# Tuning a minibinder against a tetratricopeptide repeat-like protein

The target was a tetratricopeptide repeat-like domain-containing protein from Betaproteobacteria.

Target sequence: MRGQAGLWKESDALLKANLIKSHSPYYLMSQLGSNAKKQGRTADALDWYSQAFAKSEGPATRLQWGSSYLSALVDMAPQDSKRIEQTASQLITEAANQQGAFYERSARSLQRVGQKLAAWNGKGEHKDVIQRLRQQITPVCAKLPAEGGQKAVCEGVIKA

Starting binder sequence: SSDADDLLESLEDQMQFLMDELEDMREEAANGGSSDAEAREIRDVEFIFRFNMELYQSVKRSQ

All the structures and effects on binding described here were computed by a predictive model, and none was measured at the bench.

## The ends and middle of the binder's helices

The first variant changed aspartate 3 to glutamate and leucine 55 to phenylalanine, and predicted affinity increased. The longer Glu3 stayed against target Gln4 and added a hydrogen bond to the backbone of target Ala5. Where leucine had met only target Ser11, the ring also covered Glu10 and Leu14. Either extension may have helped, and both were carried forward in the new parent.

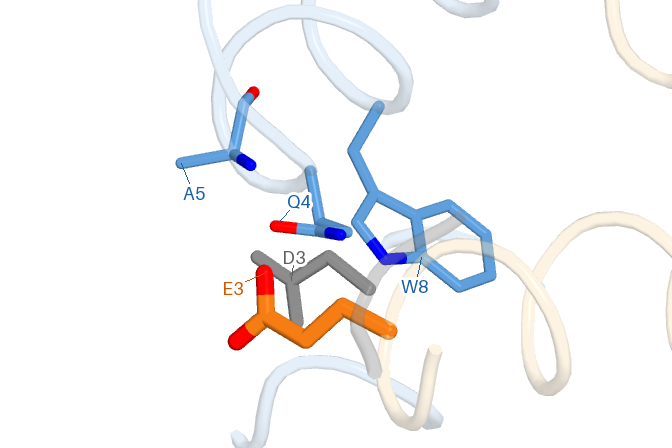
Aspartate 3 to glutamate, with the old side chain gray, the new one orange, and target Gln4, Ala5 and Trp8 blue. Here and below, any dashes link polar atoms that lie close in one sampled model; a bond that most other predictions lack is treated as absent in the text.

Changing leucine 11 to arginine and phenylalanine 17 to alanine made predicted binding much weaker. Arginine replaced a marginal contact with hydrogen bonds to target Ser11 and Asn35, but alanine gave up the ring's packing against target Tyr27 and Trp65. The new polar bonds probably could not repay that loss.

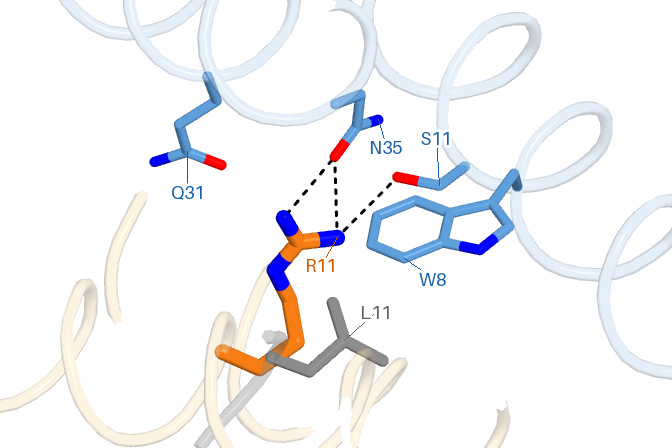
Leucine 11 to arginine, near target Ser11, Gln31 and Asn35.

Glutamate 28 to tryptophan with isoleucine 48 to phenylalanine was predicted to be neutral, so the parent stayed. Tryptophan removed a negative charge near target Glu104 but found no lasting partner. Phe48 kept target Leu28 and added Tyr27, while binder Asp44 lost target Ser22. The extra bulk seemed merely tolerated.

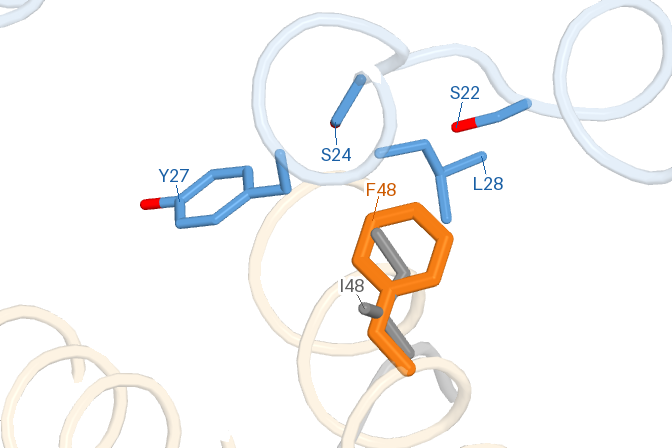
Isoleucine 48 to phenylalanine, beside target Tyr27 and Leu28.

With leucine 7 to alanine and phenylalanine 55 to glutamate, predicted affinity decreased sharply. Alanine no longer reached the target's Leu7 and Trp8. Glu55 left the patch around target Glu10 and Leu14, only grazing Trp8, and the binder shifted. Stripping hydrophobic side chains from both helices probably unseated this end.

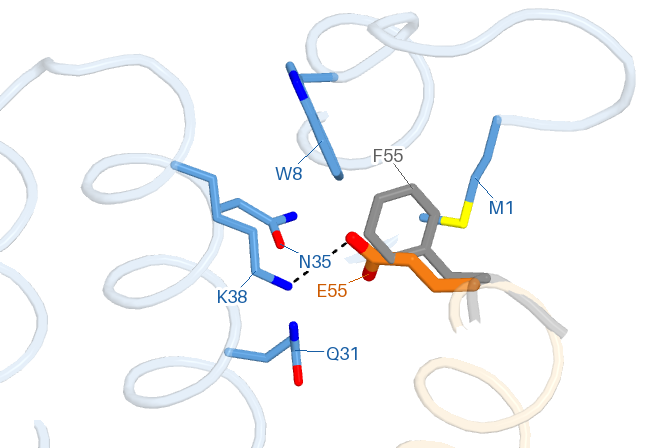
Phenylalanine 55 to glutamate, with the parent overlaid on the new pose near target Trp8, Asn35 and Lys38.

## Around the target's Tyr26, Tyr27 and nearby charges

Next came glutamate 28 to proline and glutamate 41 to alanine, a pair predicted to be deleterious. Alanine erased the hydrogen bond to target Tyr26. Proline hardly engaged target Glu104 and may have strained the first helix. New salt bridges elsewhere, to target Arg105 and Arg108, apparently did not compensate.

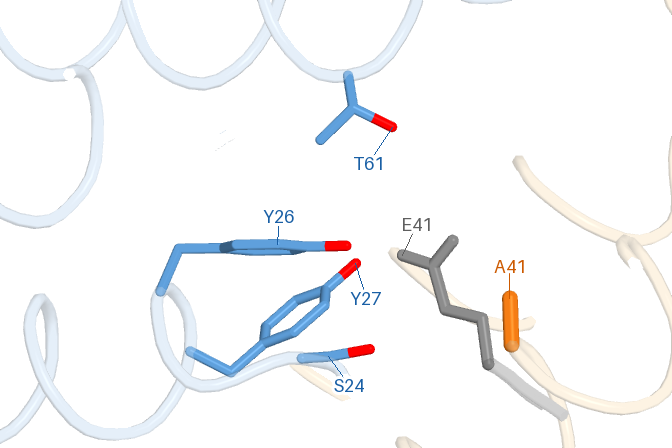
Glutamate 41 to alanine, near target Ser24, Tyr26 and Tyr27.

A variant combining glutamate 41 to tryptophan with phenylalanine 55 to leucine was predicted to bind more weakly. Tryptophan traded the hydrogen bond to target Tyr26 for glancing contacts, and leucine retained target Ser11 but lost Glu10 and Leu14. Both replacements of binder Glu41 had thus accompanied a decline, suggesting that its bond mattered, though neither was tested alone.

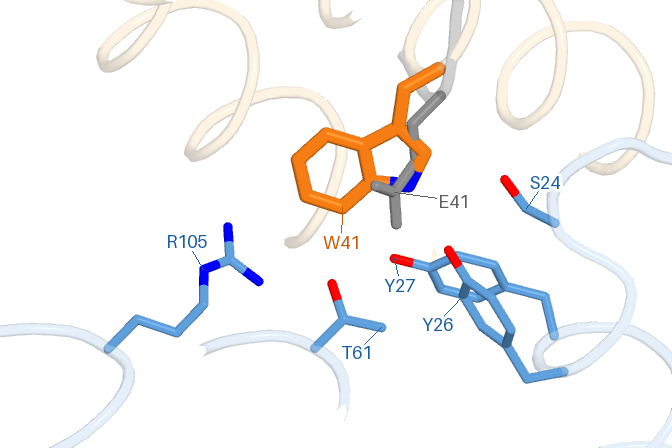
Glutamate 41 to tryptophan, near target Tyr26, Tyr27 and Arg105.

Leucine 18 to tyrosine and aspartate 24 to glutamate left predicted affinity about the same. Tyrosine still lay against target Tyr27 and added hydrogen bonds to that residue's backbone and to target Gln31. Glu24 preserved the salt bridge to target Arg108 and also met Arg105. New hydrogen bonds replace bonds to water, which may explain the lack of gain.

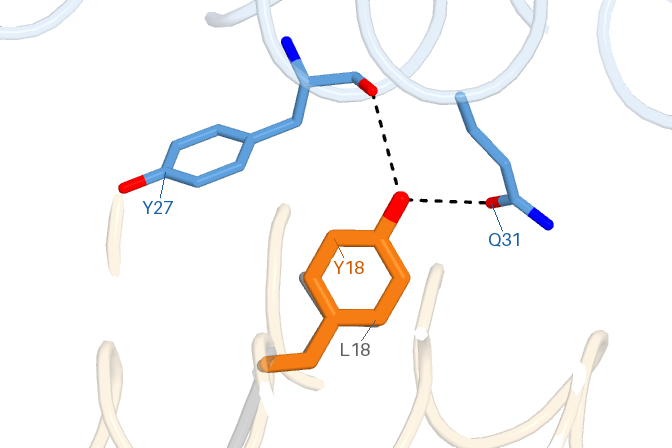
Leucine 18 to tyrosine, beside target Tyr27 and Gln31.

After changes of alanine 4 to serine and glutamate 28 to lysine, predicted binding was far weaker. Position 4 remained on the fringe by target Gln4, while Lys28 brushed target Arg105, exchanging one like-charged neighbour for another. The binder moved, with its Gln14 leaving target Gln31 and its Phe17 leaving target Tyr27. The faint contacts at the changed positions did not explain so large an effect.

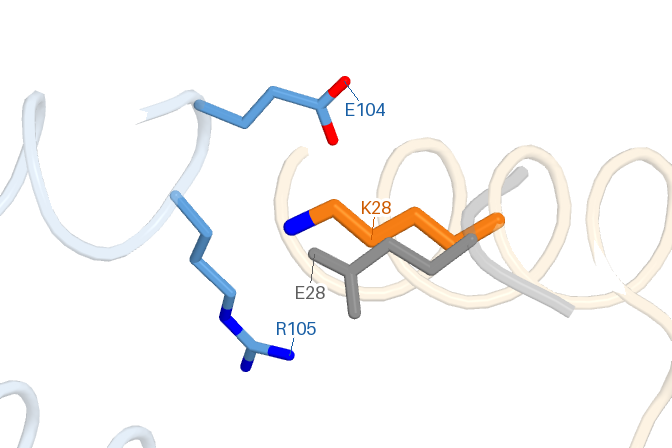
Glutamate 28 to lysine, near target Glu104 and Arg105.

## Along the target's Asn18 and Gln31

Leucine 11 to proline with phenylalanine 47 to tyrosine was predicted to be strongly deleterious. The original residues had only skimmed target Gln31 and Asn18, respectively. The variant could not be placed reliably, so its contacts were unknown. Proline lacks the backbone hydrogen that a helix needs, making a disrupted first helix a plausible cause.

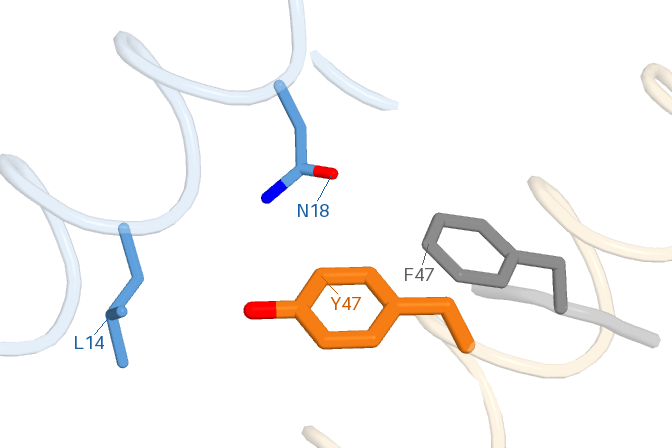
Phenylalanine 47 to tyrosine, shown with target Leu14 and Asn18.

Phenylalanine 47 to leucine and asparagine 52 to phenylalanine greatly decreased predicted affinity. Leu47 lost a faint contact with target Asn18. Phe52 lay against target Leu15, Leu28 and Gln31 but gave up asparagine's hydrogen bond to Gln31, and binder Gln14 lost that partner too. A bulky ring may have disturbed a site better suited to small polar groups.

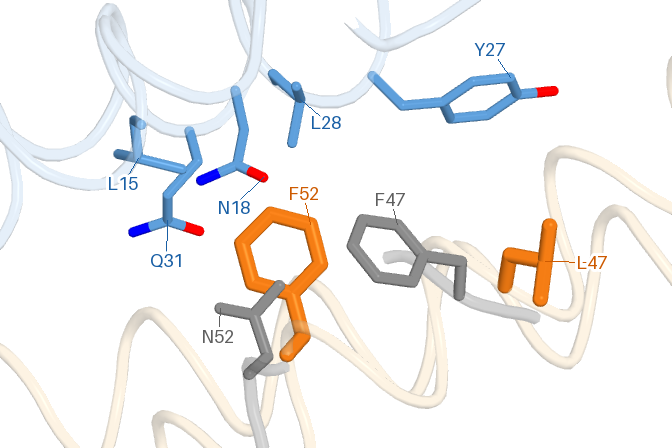
Asparagine 52 to phenylalanine and phenylalanine 47 to leucine, among target Leu15, Asn18, Leu28 and Gln31.

Serine 1 to asparagine together with phenylalanine 47 to alanine was predicted to be neutral. Light contacts with target Gln4 and Asn18 disappeared, and nothing else changed. The ring at 47 therefore looked dispensable, pointing to binder Pro11 and Phe52 as the likelier culprits in the preceding variants.

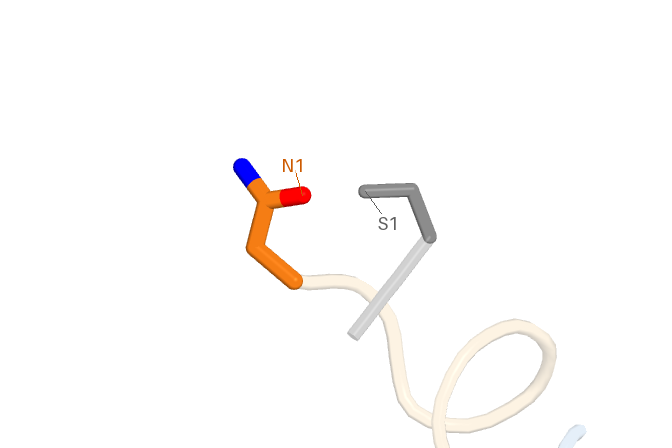
Serine 1 to asparagine, with the parent overlaid on the new pose and no target residue close enough to draw.

## The target's Ser22 loop and neighbouring Tyr27

With aspartate 44 to glutamate and valine 45 to serine, the design was predicted to bind much more weakly. Aspartate had hydrogen bonded to target Ser22 and Ser24 and to the backbone of His23 and Ser24. Of those bonds, glutamate kept only the one to Ser22. Ser45 still met target Tyr27, but with a polar group. Either a poorer fit to the loop or less hydrophobic cover could have been responsible.

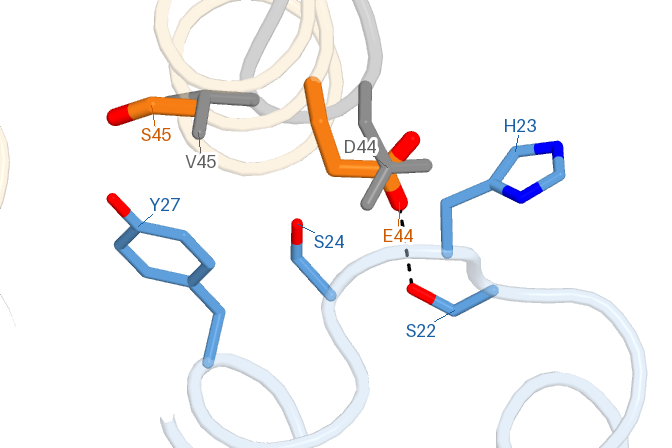
Aspartate 44 to glutamate and valine 45 to serine, by target Ser22, His23, Ser24 and Tyr27.

Aspartate 6 to glutamate and glutamate 21 to glutamine made little difference to predicted binding. Position 6 stayed at the edge of target Trp8, and glutamine preserved the hydrogen bonds to target Tyr27 and Gln64. Position 21 apparently relied more on hydrogen bonding than on charge.

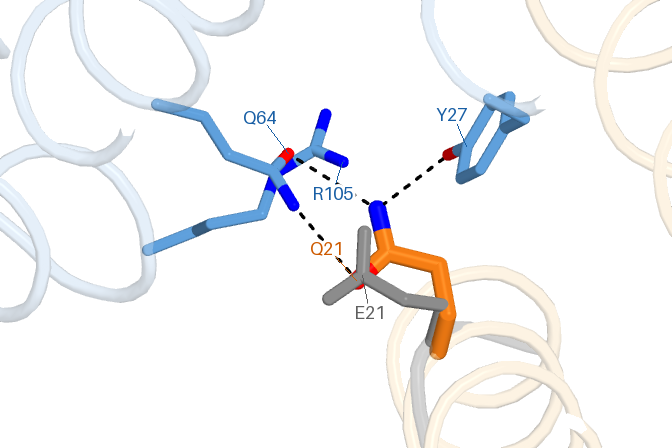
Glutamate 21 to glutamine, near target Tyr27, Gln64 and Arg105.

## The target's amino-terminal segment and leucine patch

For glutamate 3 to leucine with phenylalanine 51 to methionine, predicted affinity was essentially unchanged. Leu3 lost the bond to target Ala5 but used its own backbone to bond with target Gln4. Methionine kept target Leu14 and Asn18 while releasing Leu15 and Leu28. The parent was retained.

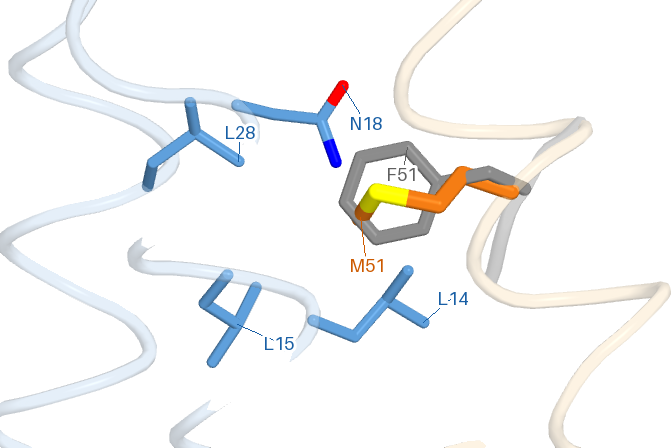
Phenylalanine 51 to methionine, among target Leu14, Leu15, Asn18 and Leu28.

Changing glutamate 3 to threonine and valine 45 to alanine gave far weaker predicted binding. Threonine exchanged the bond to target Ala5 for one to Gln4 and also met Trp8. Ala45 still touched target Tyr27, but binder Glu21 lost its hydrogen bond to that tyrosine. Since position 3 had tolerated leucine, and both replacements of Val45 accompanied steep declines, the loss of valine's bulk was the likelier cause.

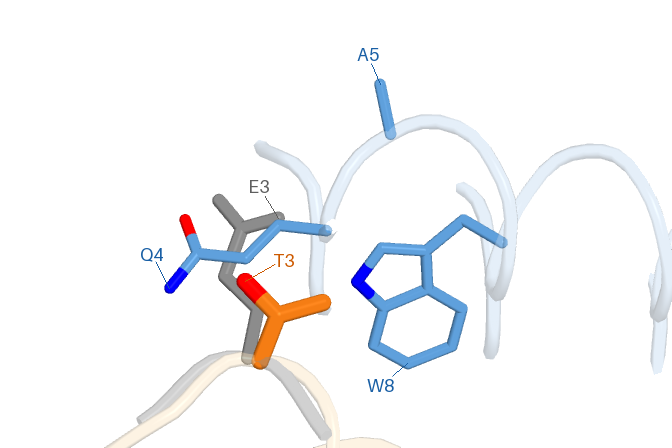
Glutamate 3 to threonine, near target Gln4, Ala5 and Trp8.

A variant with methionine 25 to leucine and phenylalanine 51 to methionine was predicted to bind more tightly, and it became the parent. Leu25 only brushed target Tyr27, as methionine had, and now Arg105 as well. Met51 again lost target Leu15 but this time held Leu28 alongside Leu14 and Asn18. Its earlier neutral showing suggested a role for Leu25, perhaps through helix stability, but the contacts did not clearly explain the gain.

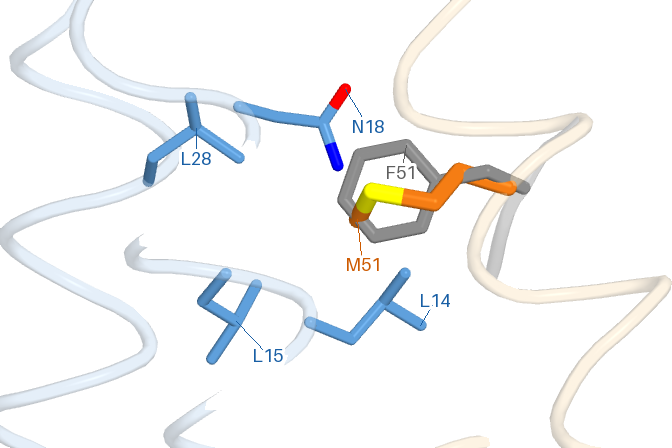
Phenylalanine 51 to methionine, shown with target Leu14, Leu15, Asn18 and Leu28.

## The whole interface

That variant was the best overall, with stronger predicted binding than the starting design and a confidently modelled interface. It differed from the start by Glu3, Leu25, Met51 and Phe55.

Final binder sequence: SSEADDLLESLEDQMQFLMDELEDLREEAANGGSSDAEAREIRDVEFIFRMNMEFYQSVKRSQ

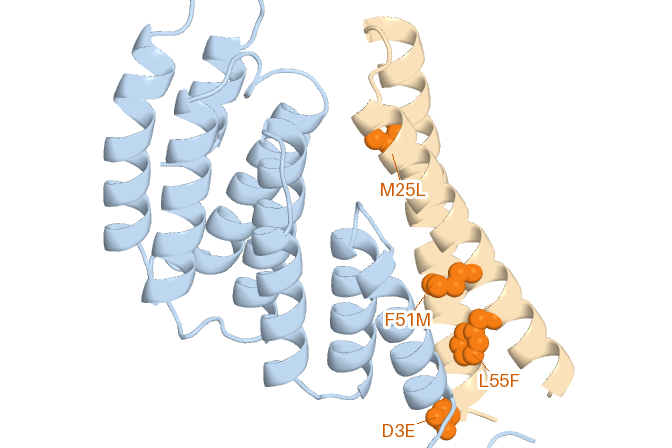
The final complex, with the target pale blue, the binder pale orange, and side chains that differ from the start as orange spheres.

Because changes came in pairs, preferences at single positions remained inferences. The predictions favored hydrophobic cover for target Tyr27, supplied by binder Phe17, Leu18 and Val45, with Leu25 nearby. They also favored binder Leu7 against target Leu7 and Trp8, a ring at 55 over target Leu14, and sizeable nonpolar side chains at 48 and 51 beside target Leu28.

Among the binder's polar residues, they favored a short aspartate at 44 for the target's Ser22 to Ser24 loop, glutamate at 41 for target Tyr26, asparagine at 52 for target Gln31, and glutamate or glutamine at 21 for target Tyr27 and Gln64.

The predictions argued against helical prolines, smaller residues at binder positions 7, 17 or 45, an acid at 55, a ring at 52, and the pairing of Ser4 with Lys28. Added contacts seldom helped when established ones were lost.